Side-chain changes in a minibinder against GlcG

The target is the Glc operon protein GlcG from Flavobacteriaceae: MMNDQILHLRIALALLAIEDLIPSYMDVQEDKVISNGNVAVCIIDEEGTVYGRMYGNDKARKRQSYKIAWTKASQVWLTGVKTGDYEKLVFNNIVDENANGIEAPDLIGWQGGQPLTLSDGTKLSVGFSGFRGVSDLEIVIKAFKKI

The starting design is a 79-residue minibinder: MDEEKLDRALARVLDVLREAEARGEYEPSEETLRELVEIVSEETGADKERVREILEEAHAMYPRSAYAMLKEVRKRLLQ

The two are predicted to dock like this:
Amino acid sequence: MMNDQILHLRIALALLAIEDLIPSYMDVQEDKVISNGNVAVCIIDEEGTVYGRMYGNDKARKRQSYKIAWTKASQVWLTGVKTGDYEKLVFNNIVDENANGIEAPDLIGWQGGQPLTLSDGTKLSVGFSGFRGVSDLEIVIKAFKKI
Amino acid sequence: MDEEKLDRALARVLDVLREAEARGEYEPSEETLRELVEIVSEETGADKERVREILEEAHAMYPRSAYAMLKEVRKRLLQ
């Protein structure tokens, strides 16, 4: 009970921190152009509780961002590996392409999905989409550092 | 087909696709697609029309994973 309330609060604060960070990414031309401000985050805890938020003013665009954020987060949740790194394991035959129940075309290699371990040891699987892949990873890390 | 040359070509193609993704180009532009065709054809001697068709079909199968796409490209070019 108390640990669940603490996690919910930390996630709520992270979602607000993301909102506060978005303008700095809109100052980067490539991130501004591909997102037009329409980005999304999906966070999955160890037990499978899903949290998420869509940002921006274009409902259709941010819905598409969330579809990708979910795909990244859920792949991380199944594999424990960043989305950009996991496909390398599959391509190099280190991991069987069917080992984690991810079938084509659901395999995603786009950066922006990552495991996150909080200071208290809580493990989250996070996917962010709408900016460049490096920005998608960075904004999440910065948001959780601020809380 | 020379597998070593194909693998060198596909490594270069992967780098191009990764740079495109870094710019937010998740759907290869016509310019990017032409570059990929040139890399593979130059290294392997494969017919450009065939290479283009294989690249387009493999991307359609695996639109979100450059590695999965290129594994399919490799398979088809070695058939």
């Amino acid at each position: 009970m108390m640990n669940d309330q603490i996690l919910h609060l930390r996630i709520a604060l992270a979602l607000l921190a993301i909102e506060d960070l978005i303008p700095s990414y809109m100052d980067v031309q490539e991130d501004k152009v591909i997102s037009n401000g329409n980005v999304a985050v999906c966070i999955i805890d160890e037990e499978g509780t899903v949290y998420g938020r869509m940002y921006g003013n274009d409902k259709a665009r941010k819905r598409q961002s969330y579809k990708i954020a979910w795909t990244k987060a859920s792949q991380v949740w199944l594999t424990g590996v960043k989305t950009g790194d996991y496909e390398k394991l599959v391509f190099n035959n280190i991991v069987d392409e069917n080992a984690n129940g991810i079938e084509a075309p659901d395999l995603i290699g786009w950066q922006g999905g990552q495991p996150l371990t909080l200071s208290d040891g809580t493990k989250l699987s996070v996917g962010f989409s709408g900016f460049r892949g490096v920005s998608d990873l960075e904004i999440v890390i910065k948001a959780f550092k601020k809380i | 087909m020379d597998e070593e040359k194909l693998d060198r070509a596909l490594a270069r193609v992967l780098d191009v696709l990764r740079e495109a993704e870094a710019r937010g180009e998740y759907e290869p532009s016509e310019e990017t697609l032409r570059e990929l065709v040139e890399i593979v054809s130059e290294e392997t001697g494969a017919d450009k029309e065939r290479v283009r068709e294989i690249l387009e079909e493999a991307h359609a199968m695996y639109p979100r994973s450059a590695y999965a796409m290129l594994k399919e490209v490799r398979k088809r070019l070695l058939q």

The site on the target includes a helix bearing Glu87, Lys88 and Phe91, a largely hydrophobic loop from Ala104 to Trp110, and a stretch around Phe131. All structures and outcomes here come from computation, not from experiment. Each variant changes the best binder so far, called the incumbent, and is compared with it.

Binder Tyr26 rests on target Trp110, while binder Tyr67 lies against target Glu87, Lys88 and Phe91. Might the p.Tyr26Val and p.Tyr67Asp variant be expected to bind more poorly?

Result: Yes, far poorer binding is expected, and the starting design stays. The variant cannot be placed reliably on the target, so no contacts explain the loss, though removing both aromatic rings is a plausible cause.

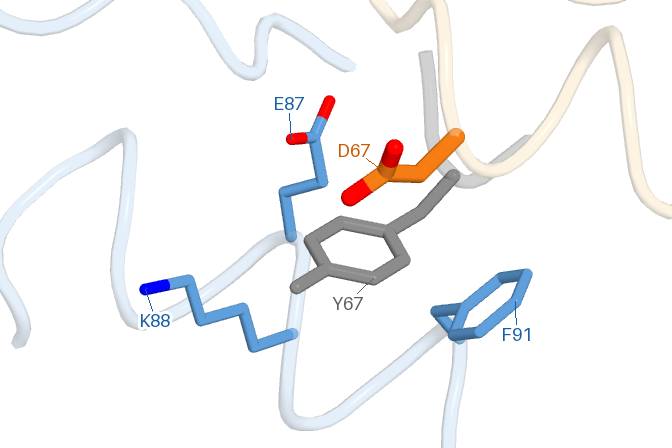
The p.Tyr67Asp change near target Glu87, Lys88 and Phe91, with the old side chain gray, the new one orange and target residues blue. Here and below, any dashes link polar atoms that lie close in one sampled model; some don't hold up in repeat predictions, and the text doesn't count them.

Binder Leu14, in helix 1, has no lasting contact with the target, and its loop residue Tyr26 touches target Trp110. Is it true that p.Leu14Phe with p.Tyr26Leu would impair recognition?

Result: Not true; predicted recognition improves greatly, and this becomes the incumbent. Phe14 reaches target Glu87, Lys88 and Phe91, while Leu26 keeps Trp110. Elsewhere, binder Arg18 gains a hydrogen bond to target Gly84, and binder Lys71 leaves target Phe91. The larger ring at 14 probably covers surface that leucine cannot reach, although neither change is tested alone.

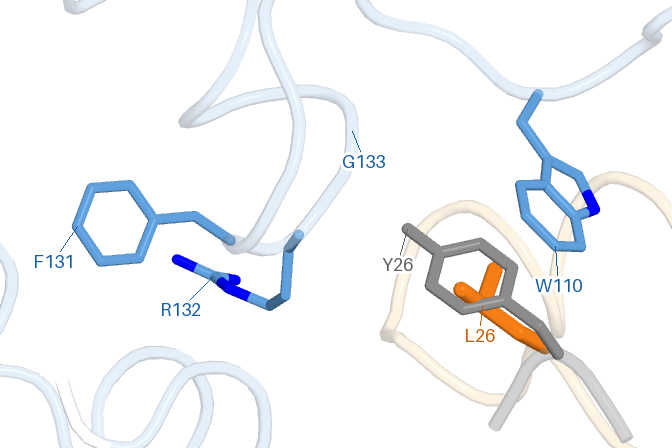
The p.Tyr26Leu change near target Trp110 and Phe131.

Binder Ala22 makes no steady contact, while its loop residue Arg64 lies against target Ile68, Ile108 and Trp110. What do p.Ala22Phe and p.Arg64Asn do to affinity?

Result: They lower predicted affinity sharply and are dropped. Phe22 meets target Val134. Asn64 keeps Trp110 and a backbone hydrogen bond to target Gly109, but loses the isoleucines. A short polar side chain may cover this greasy patch poorly, though Phe22 could also be responsible.

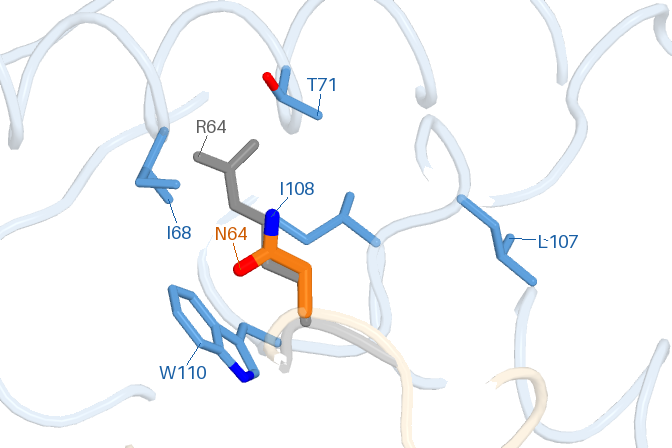
The p.Arg64Asn change near target Ile68, Ile108 and Trp110.

Binder Arg18, in helix 1, forms a salt bridge with target Glu87, and binder Arg64 covers the isoleucine patch. Could you tell me whether p.Arg18Met with p.Arg64Gln makes a weaker binder?

Result: Not weaker, just about equivalent in the prediction, so the incumbent stays. Met18 trades the bridge for packing against target Gly84 and Lys88. Gln64 holds target Ile108 and Trp110 and hydrogen-bonds to the backbone of Pro105, Asp106 and Leu107. Gains and losses may cancel.

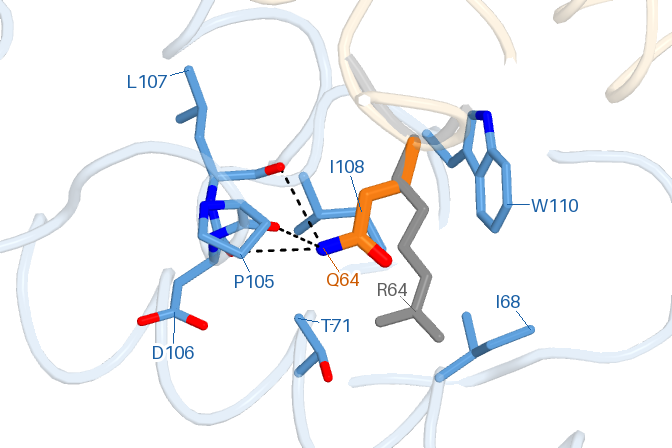
The p.Arg64Gln change near target Pro105, Asp106 and Leu107.

In helix 4, binder Tyr67 now contacts target Glu87, Val90, Phe91 and Leu107 and hydrogen-bonds to Glu97, while binder Ala68 grazes target Ala104. Might p.Tyr67Arg with p.Ala68Met bind more poorly?

Result: Yes, much poorer binding is expected, and neither is kept. Arg67 forms a salt bridge with target Glu97 but leaves Leu107, and Met68 touches target Ala104 and Leu107. A charge pair may be a poor substitute for the ring's broad packing.

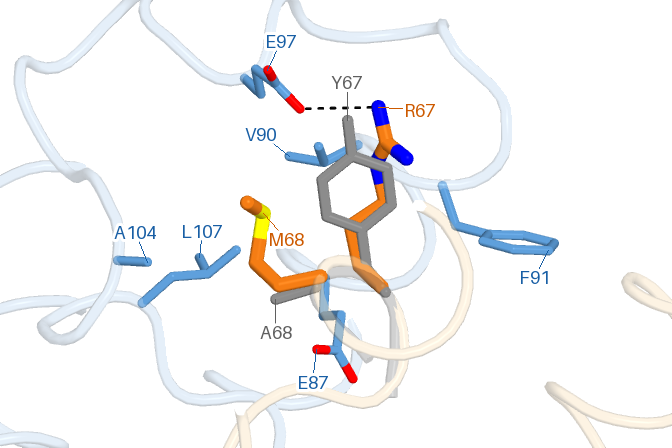
The p.Tyr67Arg and p.Ala68Met changes near target Phe91, Glu97 and Ala104.

Binder Leu26 and Arg64 both touch target Trp110, and Arg64 also meets target Ile68 and Ile108. Is it true that p.Leu26Tyr with p.Arg64Ile would impair recognition?

Result: Not true; modelled recognition improves, giving a new incumbent. The restored Tyr26 keeps Trp110 and hydrogen-bonds to the backbone of target Phe131 and Gly133. Ile64 exchanges target Ile68 for Leu107 and retains its other contacts. Both may help, the hydroxyl by finding backbone partners and isoleucine by matching a hydrophobic loop.

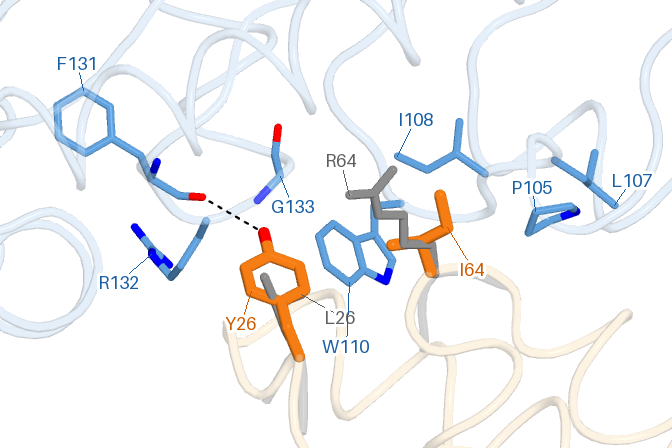
The p.Arg64Ile and p.Leu26Tyr changes near target Leu107, Trp110 and Phe131.

Binder Phe14 sits against target Glu87, Lys88 and Phe91, and binder Ile64 against target Leu107, Ile108 and Trp110. What do p.Phe14Tyr and p.Ile64Phe do to affinity?

Result: They lower computed affinity, so the incumbent stands. Tyr14 hydrogen-bonds to target Glu87 but loses Lys88, and Phe64 touches target Ile68 in place of Leu107. Either shift in packing could be the cost.

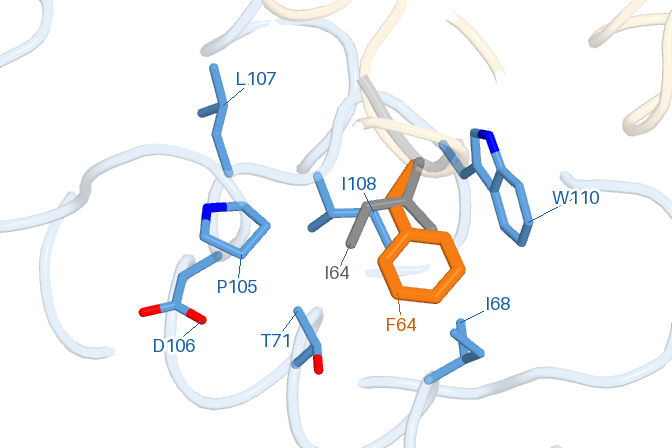
The p.Ile64Phe change near target Ile68, Leu107 and Trp110.

Binder Tyr26 bonds to the target backbone at Phe131 and Gly133, and its loop residue Tyr62 leans on target Ala104. I wonder, does p.Tyr26Leu with p.Tyr62Phe make a weaker binder?

Result: Yes, a weaker binder is predicted, and it is set aside. Phe62 still meets Ala104, and Leu26 still meets target Trp110 but cannot supply those hydrogen bonds. Their loss is the likelier cause, suggesting that Leu26 was only a passenger in its earlier success.

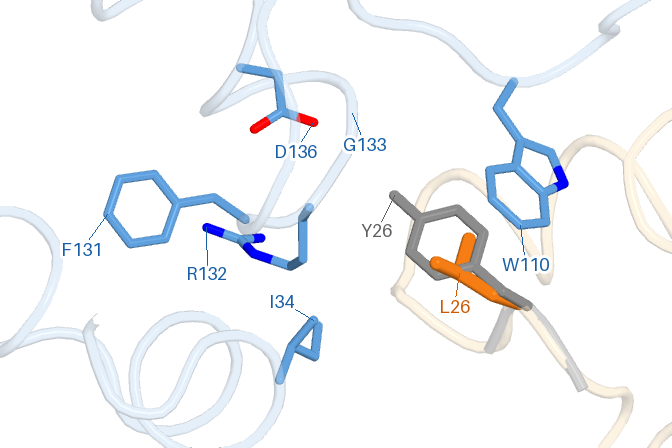
The p.Tyr26Leu change near target Trp110, Phe131 and Gly133.

Binder Phe14 covers the target helix around Lys88, whereas binder Arg50, in helix 3, has no stable target partner. Might p.Phe14Tyr with p.Arg50Glu bind more poorly?

Result: No; binding is expected to be similar, and the incumbent remains. Tyr14 again swaps target Lys88 for a hydrogen bond to Glu87, and Glu50 stays out of contact. Either ring seems acceptable at 14, which points to Phe64 as the earlier liability.

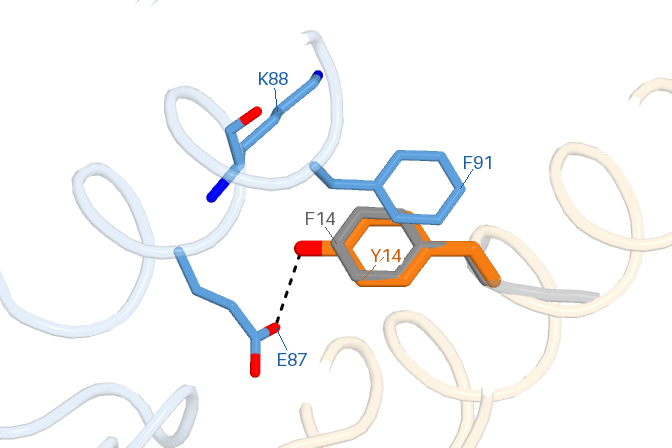
The p.Phe14Tyr change near target Glu87, Lys88 and Phe91.

Binder Ala11, in helix 1, touches target Phe91, and binder Tyr67 hydrogen-bonds to target Glu97. Is it true that p.Ala11Val with p.Tyr67Phe would impair recognition?

Result: Not true; predicted recognition stays steady, and the incumbent is retained. Val11 still touches Phe91, and Phe67 preserves the ring's packing without the bond to Glu97. The ring thus appears to matter more than its hydroxyl.

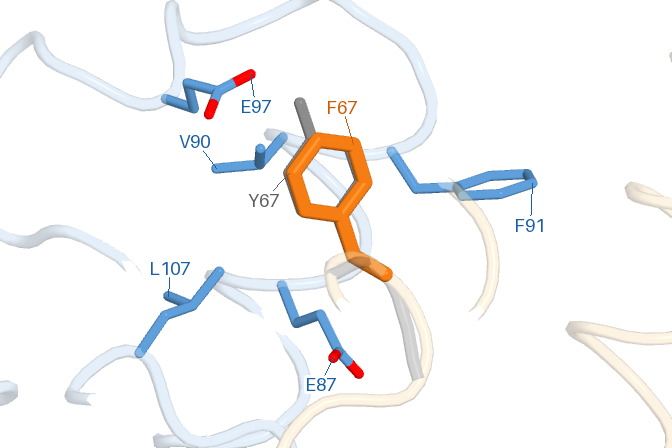
The p.Tyr67Phe change near target Val90, Phe91 and Glu97.

Binder Arg18 bonds to target Gly84 and Glu87, and binder Tyr26 to target Phe131 and Gly133. What do p.Arg18His and p.Tyr26Asp do to affinity?

Result: They lower modelled affinity and are not kept. His18 lies against target Gly84 and Lys88 and hydrogen-bonds to Glu87, without a salt bridge. Asp26 touches only target Trp110. Both shorter side chains probably lack the reach for the original bonds.

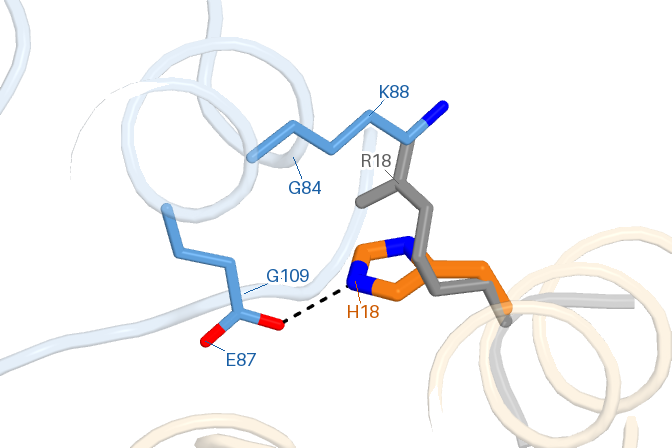
The p.Arg18His change near target Gly84, Glu87 and Lys88.

Binder Arg18 pairs with target Glu87, and binder Tyr67 spreads over target Val90, Phe91 and Leu107. Could you tell me whether p.Arg18Leu with p.Tyr67Arg makes a weaker binder?

Result: Yes, a far weaker one by prediction, so it is discarded. Leu18 touches only target Lys88. Arg67 pairs with target Glu97, while binder Ile64 and Ser65 lose target Leu107. The new salt bridge apparently cannot repay the loss of both the ring and the old bridge.

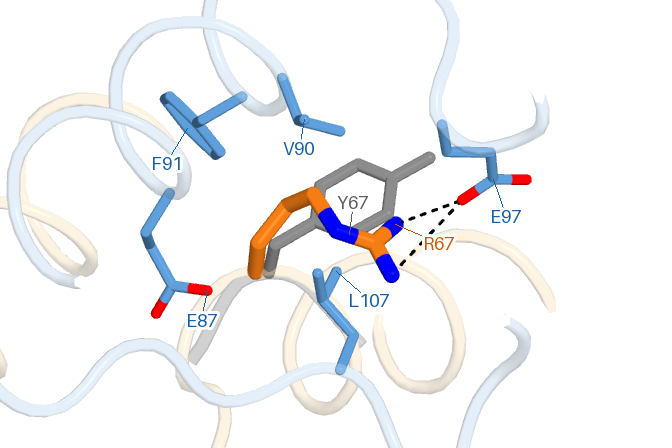
The p.Tyr67Arg change near target Phe91, Glu97 and Leu107.

Binder Leu36, in helix 2, and Arg52, in helix 3, make no persistent target contact. Might p.Leu36Met with p.Arg52Lys bind more poorly?

Result: No; similar binding is predicted, and the incumbent stays. Neither new residue engages the target, which probably explains why these conservative changes matter so little.

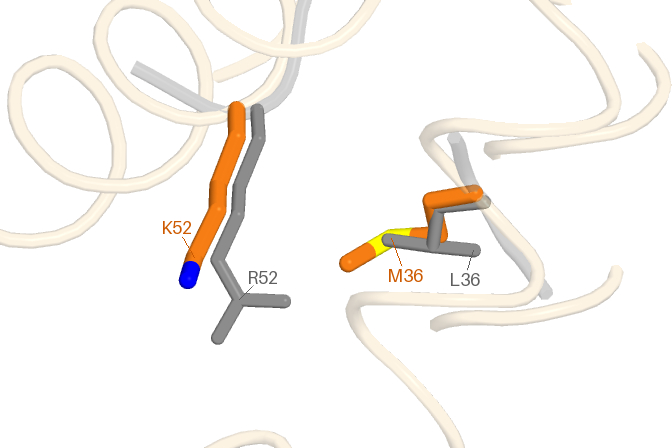
The p.Leu36Met and p.Arg52Lys changes, with no target residue near enough to draw.

Binder loop residues Ile64 and Ser65 both touch target Leu107, and Ser65 hydrogen-bonds to target Glu87. Is it true that p.Ile64Leu with p.Ser65Met would impair recognition?

Result: True, predicted recognition is severely impaired, and both are dropped. Met65 touches Glu87 and Leu107 without the hydrogen bond, while binder Leu64 and Tyr67 lose Leu107. Methionine may crowd a spot suited to a small polar residue, though leucine's shape could contribute.

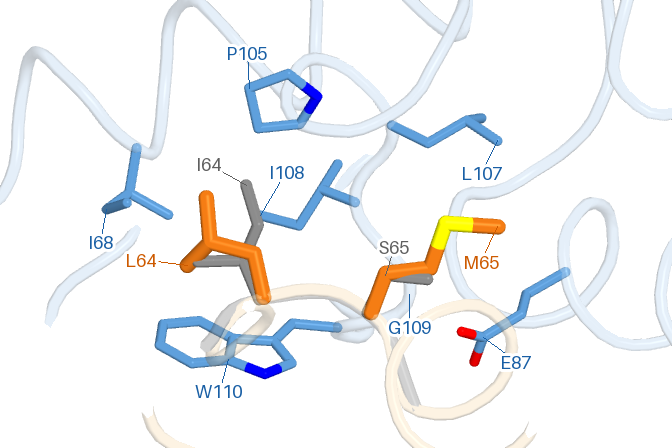
The p.Ile64Leu and p.Ser65Met changes near target Glu87 and Leu107.

Binder Arg18 bridges to target Glu87, and its loop residue Gly24 only brushes target Ile34 and Arg132. What do p.Arg18Glu and p.Gly24Tyr do to affinity?

Result: They lower computed affinity greatly and are rejected. Tyr24 gains target Glu30, Val134 and a hydrogen bond to Arg132, but Glu18 places a negative charge beside target Glu87. Turning attraction into repulsion probably outweighs the added contacts.

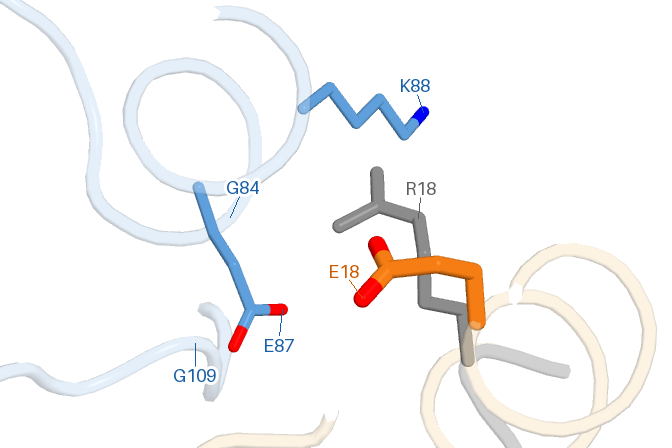
The p.Arg18Glu change near target Gly84, Glu87 and Lys88.

Binder Phe14 rests on target Glu87, Lys88 and Phe91, and binder Arg18 bonds to target Gly84 and Glu87. I wonder, does p.Phe14Asn with p.Arg18Glu make a weaker binder?

Result: Yes, a much weaker binder is predicted, and the incumbent holds. Asn14 has no lasting contact, and Glu18 scarcely reaches target Lys88. Helix 1 seems to lose much of its grip.

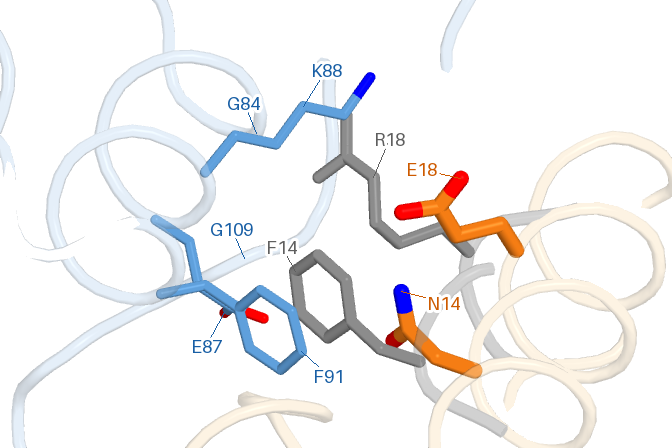
The p.Arg18Glu and p.Phe14Asn changes near target Glu87, Lys88 and Phe91.

Binder Tyr26 hydrogen-bonds to target Phe131 and Gly133, and binder Tyr67 to target Glu97. Might p.Tyr26Arg with p.Tyr67Gln bind more poorly?

Result: Yes, poorer binding is expected, so neither is adopted. Arg26 keeps target Trp110 without the backbone bonds, and Gln67 loses Glu97 but keeps its other partners. Flexible polar chains probably replace these rings only in part.

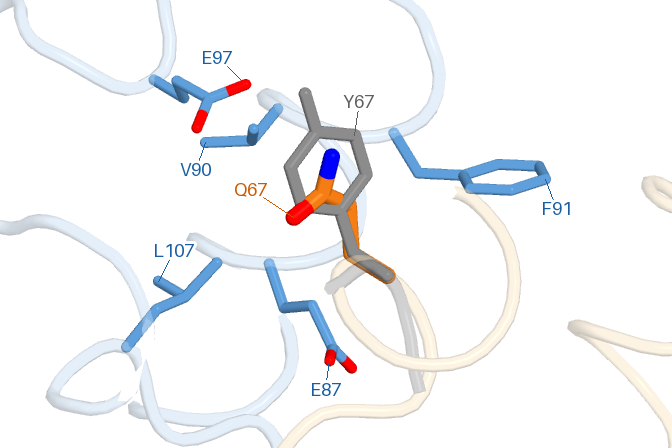
The p.Tyr67Gln change near target Val90, Phe91 and Glu97.

The best design overall, predicted to bind far better than the start, carries p.Leu14Phe and p.Arg64Ile, with Tyr26 restored: MDEEKLDRALARVFDVLREAEARGEYEPSEETLRELVEIVSEETGADKERVREILEEAHAMYPISAYAMLKEVRKRLLQ

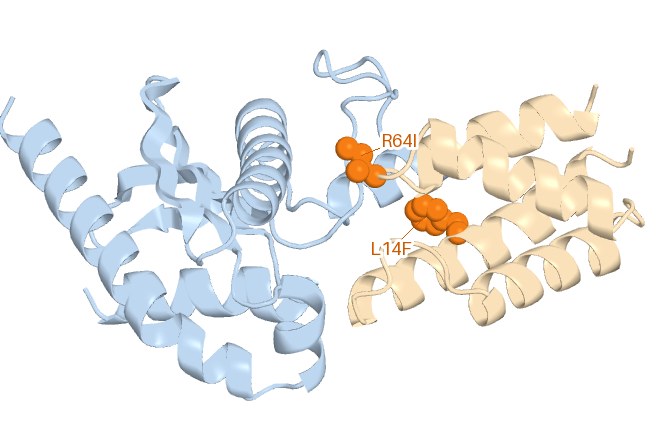
The final complex, with the target pale blue, the binder pale orange and side chains that differ from the start as orange spheres.

Against this target, the predictions favor aromatic rings at binder positions 14 and 67, both meeting target Phe91; phenylalanine or tyrosine appears to serve at either. At binder position 26 they favor tyrosine, which both rests on target Trp110 and bonds to the nearby backbone. Binder position 64 does best with isoleucine against target Leu107, Ile108 and Trp110, although glutamine's bonds to the backbone may be another way to hold that loop. Around target Glu87, they favor a small hydrogen-bonding serine at binder position 65 and arginine at 18, where methionine is tolerated in one pairing.

The predictions disfavor variants with glutamate at binder position 18, non-aromatic residues at 67, asparagine at 14, asparagine or phenylalanine at 64, or methionine at 65, while the changes tried in helices 2 and 3 offer nothing. Because all the changes come in pairs, these preferences for single positions remain inferences.